# Mutating a nanobody against Cas2

The target was the CRISPR-associated endoribonuclease Cas2.

Target sequence: MAYLVDYDIADPKRLRKVAWACEDFGLRKQYSVFFCRLSATDLVRLRSRLYDIVDLDRDQVLFRATLQAVRGPDQGNRAADRAA

Starting nanobody, numbered sequentially rather than by an antibody scheme: QVQLVESGGGSVQAGGSLRLSCAASGTTSSILIMGWFRQAPGKEREGVAALNTRNGRTYYADSVKGRFTVSLDNAKNTVYLQMNSLKPEDTALYYCAATFGFPRRSFSESAFNYWGQGTQVTVSA

In silico complex, binder last:
């Protein structure tokens, strides 16, 4: 499933850690937005890493599903083989 | 791959009570927040109550504080909404929703990843 991961982190140190975690799973699209293709396993892994970083009272991380799950014919398997 | 099924809706007179249930199935370990939204005819869907499944913290819209209680049965992956002192303005289609994100205290629809089909609650004067 494809997601835009959109975050707002109050602390600079946590912000860097959130960005670093997202880089393992996808491509930065904006300062605080990543595009991530996440399997069910990848979703749990990313969310688990973020849970150890974020402040639940001050920080926000949203996963916005995109319609890109409806793709045309196979785009070449390289897109499926890359970290998003 | 989470499915949410609501039940418990119905008709009741003002002042009455109802309890809604939402059973979650599938990859439920991904869920961090479960909650309830409602949509009255001609209105936008609004957040009602939510619960953080990790720490038990609850969140309520001001219009329902003190009257509604959200709770979780972890063993059954089921969230409940106990609605007391019901008013005609509580009449709406009630949706269960869940997210694996970190929405702070936002009741925005866009923060929620999974949605049930809804259960009708009708409160007559």
């Amino acid at each position: 499933m494809a997601y835009l991961v959109d975050y707002d982190i109050a602390d600079p140190k946590r912000l860097r850690k959130v960005a670093w975690a997202c880089e393992d799973f996808g491509l930065r699209k904006q300062y605080s937005v990543f595009f991530c293709r996440l399997s069910a396993t990848d979703l749990v892994r990313l969310r688990s890493r973020l849970y150890d970083i974020v402040d639940l009272d001050r920080d926000q991380v949203l996963f916005r599903a995109t319609l890109q799950a409806v793709r045309g014919p196979d785009q070449g398997n390289r897109a499926a083989d890359r970290a998003a | 791959q989470v499915q949410l099924v609501e039940s418990g809706g119905g008709s009741v007179q003002a002042g009455g009570s109802l309890r809604l249930s939402c059973a979650a199935s599938g990859t439920t370990s991904s869920i961090l927040i479960m909650g309830w939204f409602r949509q009255a005819p001609g209105k936008e869907r609004e957040g009602v109550a939510a619960l953080n499944t990790r720490n038990g913290r609850t969140y309520y819209a001001d219009s329902v504080k003190g009257r509604f209680t959200v709770s979780l049965d972890n063993a059954k992956n089921t969230v409940y909404l106990q609605m007391n002192s019901l008013k005609p303005e509580d009449t709406a289609l009630y949706y269960c929703a869940a997210t694996f994100g970190f929405p702070r205290r936002s009741f925005s629809e866009s923060a929620f990843n999974y949605w049930g089909q809804g259960t009708q609650v009708t409160v007559s004067a």

Nothing here was measured, and all structures and effects on binding came from computational prediction.

## Round 1: R57S/Y114P

The binder's Arg57, in CDR2, formed a salt bridge with the target's Asp57, while Tyr114 in CDR3 made no lasting contact. The model predicted greatly impaired binding for R57S/Y114P, and the starting design remained the current lead.

The variant could not be placed reliably on the target. Serine removed a charge pair and proline may have distorted the base of CDR3, but the two effects could not be separated.

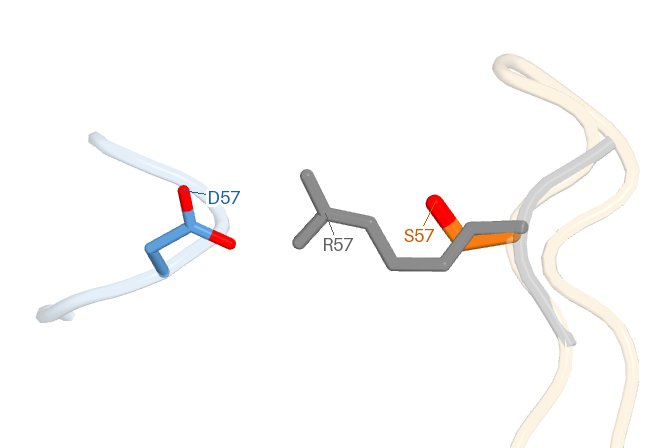
R57S near target Asp57, overlaid on the earlier pose, with the old side chain gray, the new one orange and target residues blue. Here and below, any dashes link polar atoms that lie close in one sampled model; the text counts only contacts that most of the models share.

## Round 2: S30I

Ser30, in the binder's CDR1, made a backbone hydrogen bond with the target's Arg47. With S30I, the design ranked higher in predicted binding and became the current lead.

Ile30 kept that bond and also rested against Leu43 on the same target helix. The gain probably came from covering a hydrophobic surface that the small, polar serine had left unused.

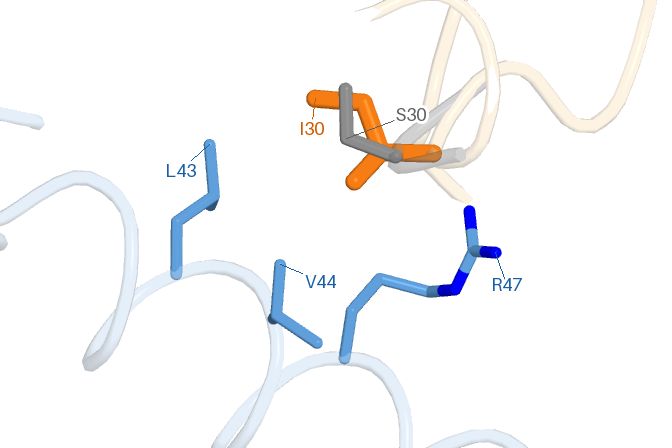
S30I with target Leu43, Val44 and Arg47.

## Round 3: R54K/G101S

The binder's Arg54, in CDR2, lay near the like-charged Arg47 of the target. Gly101 in CDR3 only grazed the target's Val61 and Phe63. R54K/G101S was predicted to have essentially no effect on binding and was not kept.

Lys54 leaned on the target's Tyr51, while Ser101 met Leu62 and hydrogen-bonded to the Phe63 backbone. Neighboring CDR3 contacts also shifted. A small polar residue apparently fitted beside this target strand, although the new contacts brought no net advantage.

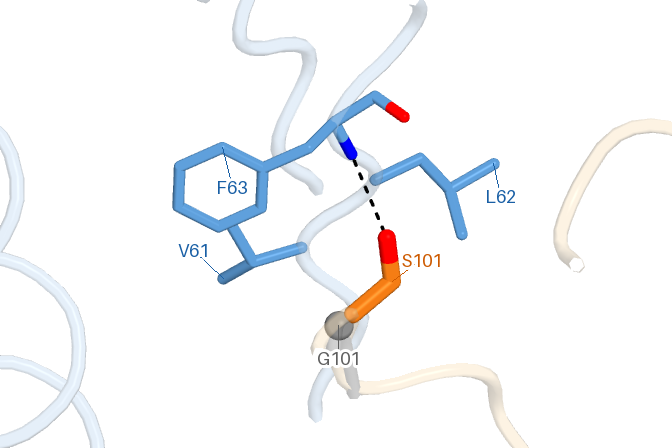
G101S with target Val61, Leu62 and Phe63.

## Round 4: R104W/A111L

Arg104, in the binder's CDR3, formed a salt bridge with the target's Asp8, lay along the stretch from Asp57 to Gln60 and hydrogen-bonded to the Arg58 backbone. Ala111, also in CDR3, brushed the target's Leu62. With R104W/A111L in place, the binder was expected to bind far worse, and the pair was discarded.

No dependable complex emerged. Tryptophan could not supply a positive charge to this acidic patch, a plausible cause, although the larger Leu111 may have contributed.

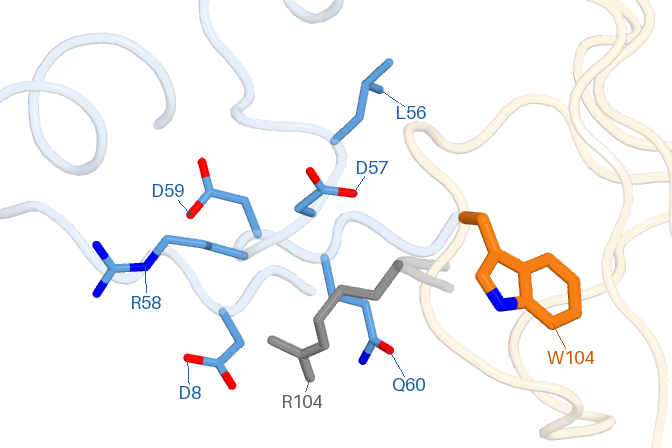
R104W overlaid on the earlier pose, with target Asp8 and Leu56 through Gln60.

## Round 5: F102L/N113D

Phe102, in the binder's CDR3, sat among the target's Arg47, Leu50, Tyr51, Val54, Leu56 and Val61, and its backbone hydrogen-bonded to that of Val61. Asn113, later in the loop, bonded to the target's Phe63 backbone. The prediction for F102L/N113D was improved binding, making it the current lead.

Leu102 kept the backbone bond and the contacts other than Val54 and Leu56. Asp113 only skimmed the target's Phe63 and Arg64. Elsewhere, binder Ile30 reached target Ala40, binder Leu32 met target Arg47, and binder Arg105 paired its backbone with target Leu56. The binder's Arg57 lost its salt bridge, which was therefore dispensable here, and Phe100 left target Phe63. A smaller residue at 102 may have let the loop settle differently, but neither mutation was tested alone.

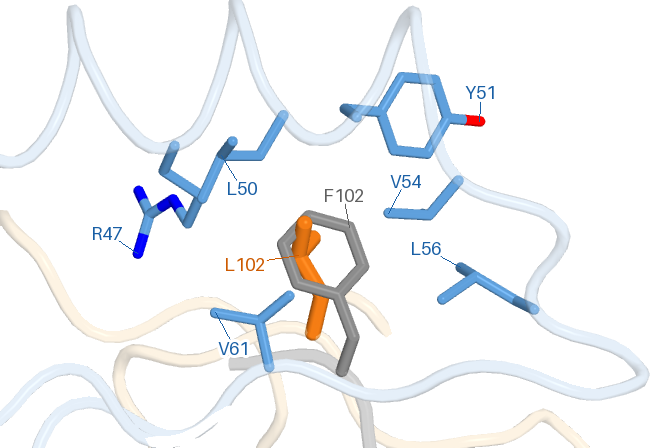
F102L with target Arg47, Leu50, Tyr51, Val54, Leu56 and Val61.

## Round 6: L32Y/P103Y

The binder's Leu32, in CDR1, rested on the target's Arg47. Pro103 in CDR3 lightly touched target Leu56 and Asp59 through Val61. With L32Y/P103Y, the design fell far below the current lead in predicted binding and was dropped.

Its position on the target was uncertain. Replacing proline may have loosened CDR3 next to its backbone bond with the target, or either tyrosine may have crowded the interface.

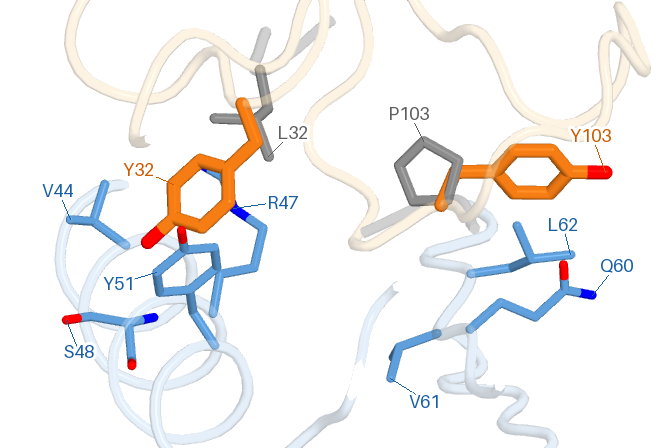
L32Y/P103Y with target Val44, Arg47, Ser48, Tyr51 and Gln60 through Leu62.

## Round 7: G101Y

The binder's Gly101 made glancing contact with the target's Arg47, Val61 and Phe63. G101Y was predicted to weaken binding severely and was not kept.

The model found no convincing pose. Since serine had been tolerated here, the likely problem was size: the loop ran close to the target strand, leaving little room for a ring.

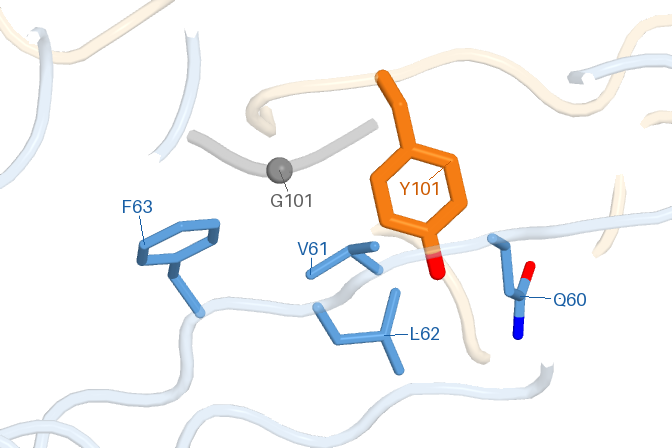
G101Y overlaid on the earlier pose, with target Gln60 through Phe63.

## Round 8: I30V/F100L

The binder's Ile30 contacted target Ala40 and Leu43, and Phe100 in CDR3 contacted target Tyr3 and Leu43. Each made a backbone hydrogen bond with target Arg47. With I30V/F100L in place, the binder was expected to bind about equally well, so the current lead stood.

Both smaller residues lost Leu43, but Val30 retained Ala40, Leu100 retained Tyr3, and the backbone bonds survived. This suggested that the patch accepted some trimming and did not require a ring at binder position 100.

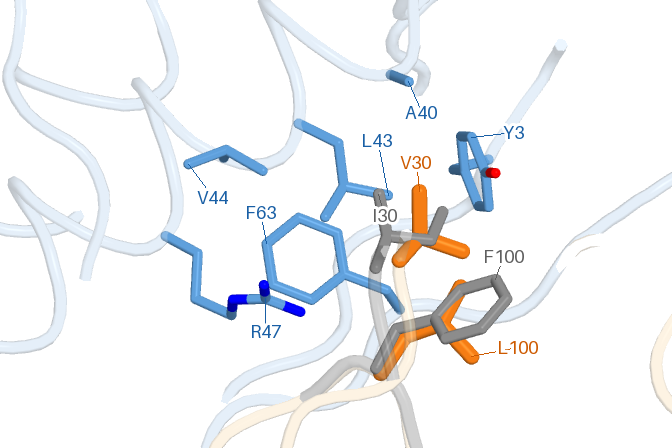
I30V/F100L with target Tyr3, Ala40, Leu43, Val44, Arg47 and Phe63.

## Round 9: G101K/Y114S

The binder's Gly101 lay lightly against target Arg47, Val61 and Phe63, and Tyr114 now grazed target Ala65. The model predicted much poorer binding for G101K/Y114S, which was set aside.

No reliable pose was obtained. Lysine would have brought length and positive charge into a tight space near the target's Arg47, although losing the Tyr114 ring could also have mattered.

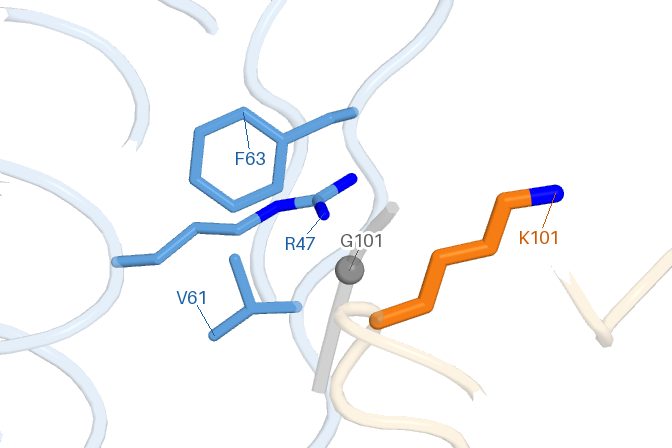
G101K with target Arg47, Val61 and Phe63.

## Round 10: L102D

The binder's Leu102 nestled among target Arg47, Leu50, Tyr51 and Val61, pairing its backbone with Val61. With L102D, the design ranked far below the current lead in predicted binding and was discarded.

The variant had no well-defined binding position. Despite the nearby arginine, this pocket was mostly hydrophobic, and burying a carboxylate probably cost more than charge pairing could repay.

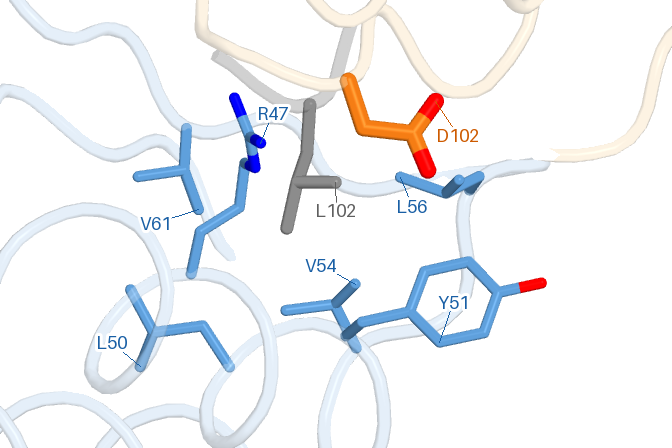
L102D overlaid on the earlier pose, with target Arg47, Leu50, Tyr51, Val54, Leu56 and Val61.

## Round 11: G101R

Gly101 of the binder still made only faint contact with target Arg47, Val61 and Phe63. G101R was predicted to weaken binding sharply, and the current lead was unchanged.

The complex could not be modelled with confidence. Tyrosine, lysine and arginine differed in chemistry but were all large, which pointed to crowding. Glycine's sparse contacts had apparently not meant free space.

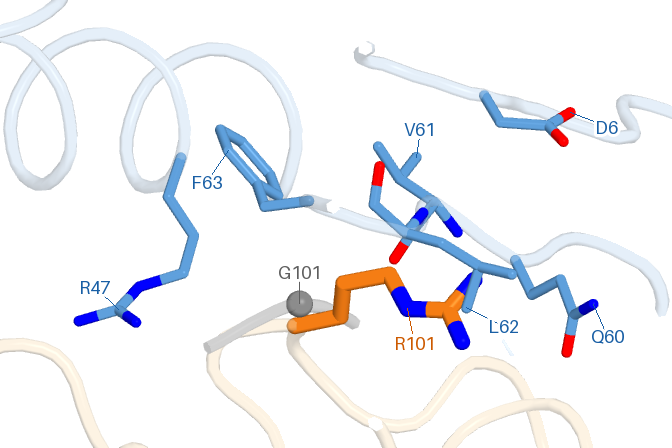
G101R overlaid on the earlier pose, with target Asp6, Arg47 and Gln60 through Phe63.

## Round 12: L32F/F100A

The binder's Leu32 touched target Arg47, while Phe100 lay against target Tyr3 and Leu43 and made a backbone bond with Arg47. With L32F/F100A in place, the binder was expected to bind better, and it became the current lead.

Phe32 reached both Arg47 and Tyr51 of the target. Ala100 gave up Tyr3 but kept Leu43 and the backbone bond. A flat ring plausibly suited the arginine and tyrosine, and alanine may have eased the fit of CDR3, but the gain belonged to the pair. The result also suggested that aromatic bulk at position 32 had not alone caused the loss in round 6.

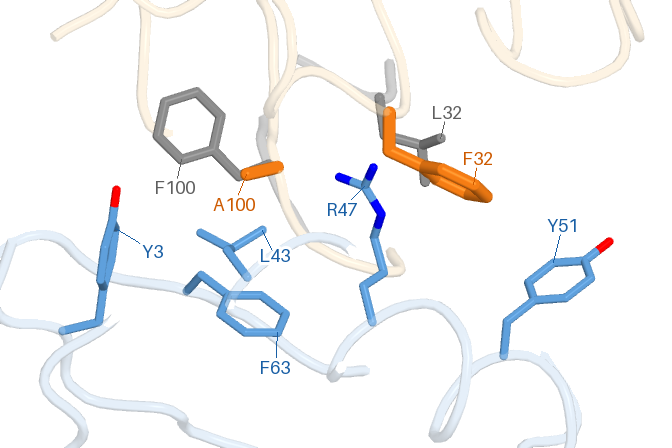
L32F/F100A with target Tyr3, Leu43, Arg47, Tyr51 and Phe63.

## Round 13: R54G/E109A

The binder's Arg54 remained near the positive charge of target Arg47, and Glu109 in CDR3 had no persistent target contact. The prediction for R54G/E109A was essentially unaltered binding, and the pair was not adopted.

Neither replacement engaged the target. Removing a like charge might have been expected to help, but any repulsion was probably weak or offset by other effects.

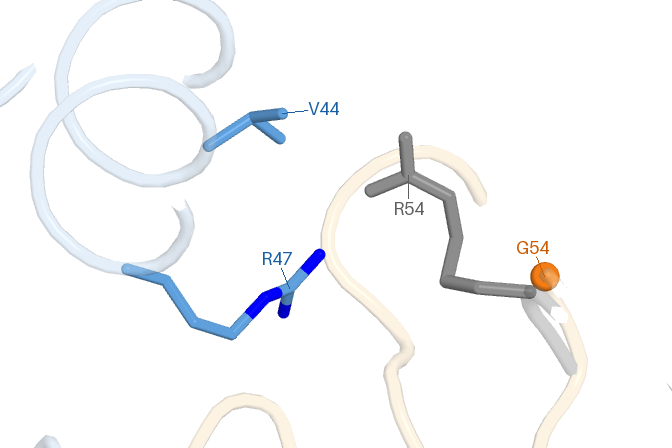
R54G with target Val44 and Arg47.

## Round 14: R104G

The binder's Arg104 held its salt bridge with target Asp8, lay along Arg58 through Gln60 and bonded to the Arg58 backbone. With R104G, the design ranked far lower in predicted binding and was dropped.

Gly104 merely brushed target Leu56 and Asp59. The binder's neighboring Arg105 lost its backbone bond and packing with Leu56, leaning on target Asp57 instead. Arg104 thus seemed both to supply a charge pair and to steady this part of the loop, consistent with round 4.

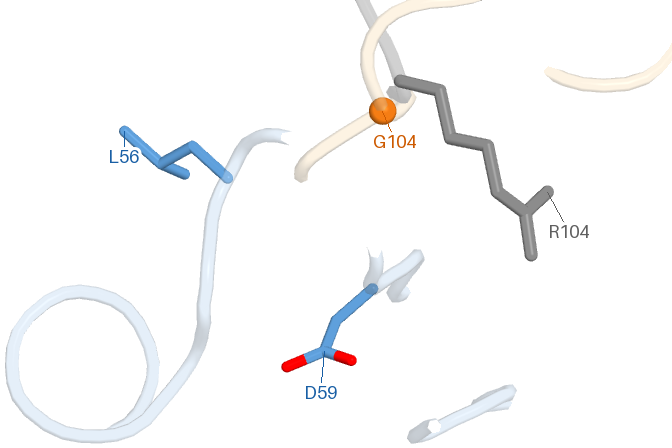
R104G with target Leu56 and Asp59, the old binder overlaid on the new pose.

## Round 15: R54Q

Arg54 of the binder again sat close to the target's Arg47. R54Q was predicted to make no appreciable difference to binding and was not carried forward.

Gln54 only grazed Arg47. Together with the lysine and glycine variants, this suggested that neither charge nor size mattered much at this position.

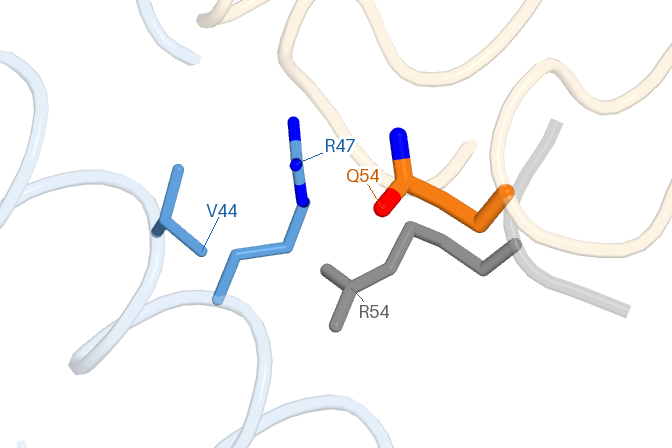
R54Q with target Val44 and Arg47.

## Round 16: L102I/S110Q

The binder's Leu102 occupied the pocket formed by target Arg47, Leu50, Tyr51 and Val61, and Ser110 in CDR3 made a backbone hydrogen bond with target Arg64. With L102I/S110Q in place, the binder was expected to bind much as before, so the current lead stayed.

Ile102 reproduced leucine's contacts, including the backbone bond, suggesting that the pocket accepted either branching pattern. Gln110 lost the Arg64 bond and just touched target Leu62. Binder Arg104 traded packing against target Asp8 for a hydrogen bond to Gln60. A salt bridge between binder Asp113 and target Arg64, present in the current lead, also disappeared without evident net cost.

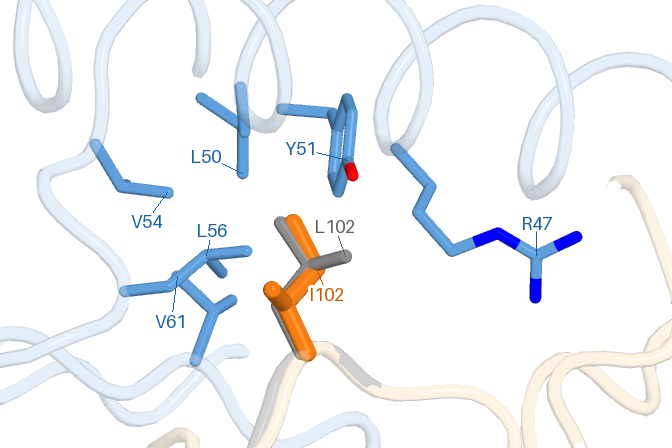
L102I with target Arg47, Leu50, Tyr51, Val54, Leu56 and Val61.

## Round 17: Y114I

The binder's Tyr114 lightly contacted the target's Tyr3 and Ala65. The model predicted impaired binding for Y114I, which was not kept.

Ile114 made no lasting target contact, and binder Asp113 lost its salt bridge with target Arg64. That bridge had vanished harmlessly in round 16, so it was an incomplete explanation. The tyrosine may have helped support the base of CDR3.

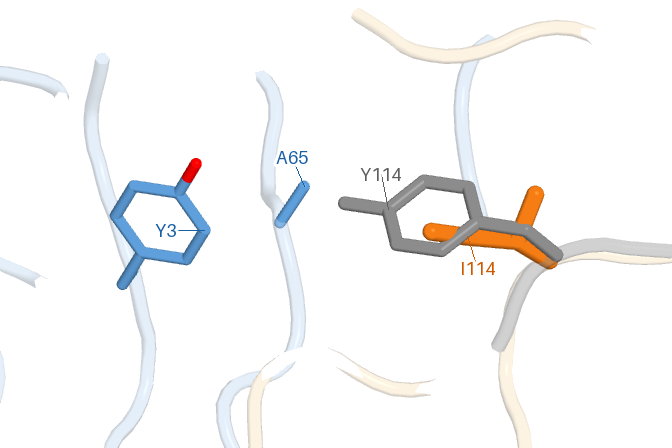
Y114I with target Tyr3 and Ala65.

## Round 18: I31G

Ile31, in the binder's CDR1, only skimmed the target's Arg47. With I31G, the design ranked far below the current lead in predicted binding and was discarded.

Gly31 had no stable target contact. In CDR3, Ala100 lost target Leu43 and Arg104 lost its packing against target Asp8. Isoleucine's own slight contact did not explain so large a drop, and it may instead have braced the binding loops.

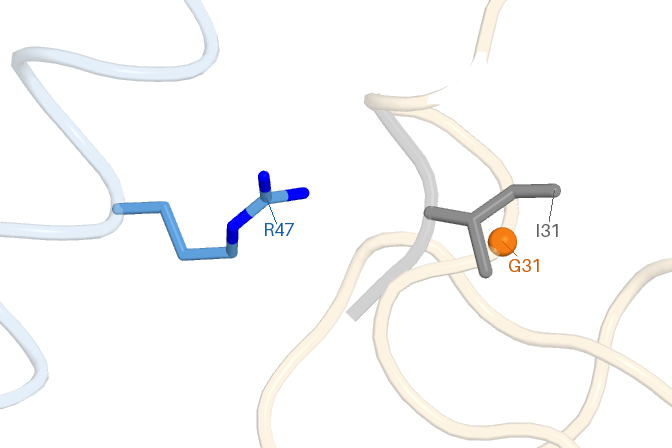
I31G with target Arg47.

## The final design

The best design overall came from round 12 and carried S30I/L32F/F100A/F102L/N113D. Its predicted binding was far better than that of the start, and its interface was modelled with confidence.

Final sequence: QVQLVESGGGSVQAGGSLRLSCAASGTTSIIFIMGWFRQAPGKEREGVAALNTRNGRTYYADSVKGRFTVSLDNAKNTVYLQMNSLKPEDTALYYCAATAGLPRRSFSESAFDYWGQGTQVTVSA

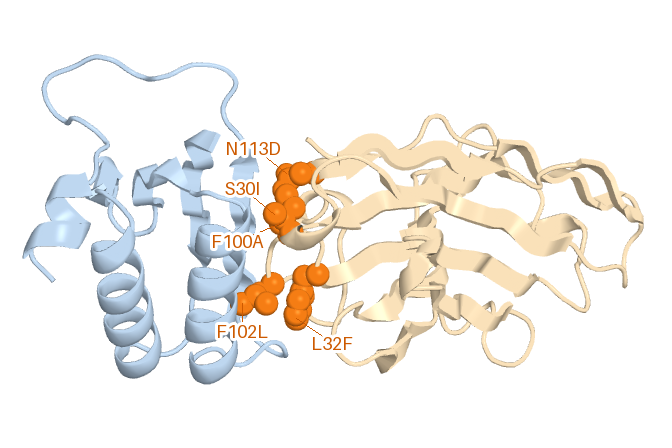
The whole final complex, with the target pale blue, the binder pale orange and side chains that differ from the start as orange spheres.

## What the predictions favor

The predictions favored hydrophobic cover for the target helix running from Ala40 to Tyr51. Binder Ile30 lay against Ala40 and Leu43, and Phe32 against Arg47 and Tyr51. Alanine sufficed at binder position 100 alongside Phe32, and positions 30 and 100 both made backbone bonds with target Arg47. Leucine or isoleucine suited position 102, filling the pocket beside target Leu50 and Val61, whereas aspartate was strongly disfavored.

On the target's acidic patch, the predictions favored keeping binder Arg104 paired with Asp8. Binder Arg105 next to it bonded to the target's Leu56 backbone and formed a salt bridge with Asp57, though it was never mutated. The links from binder Ser110 and Asp113 to target Arg64 appeared less important, and binder position 54 was permissive.

Finally, the predictions favored glycine or serine at binder position 101, with large side chains to be avoided. They also favored retaining binder Ile31 and Tyr114, which touched the target only lightly but probably held the loops in shape.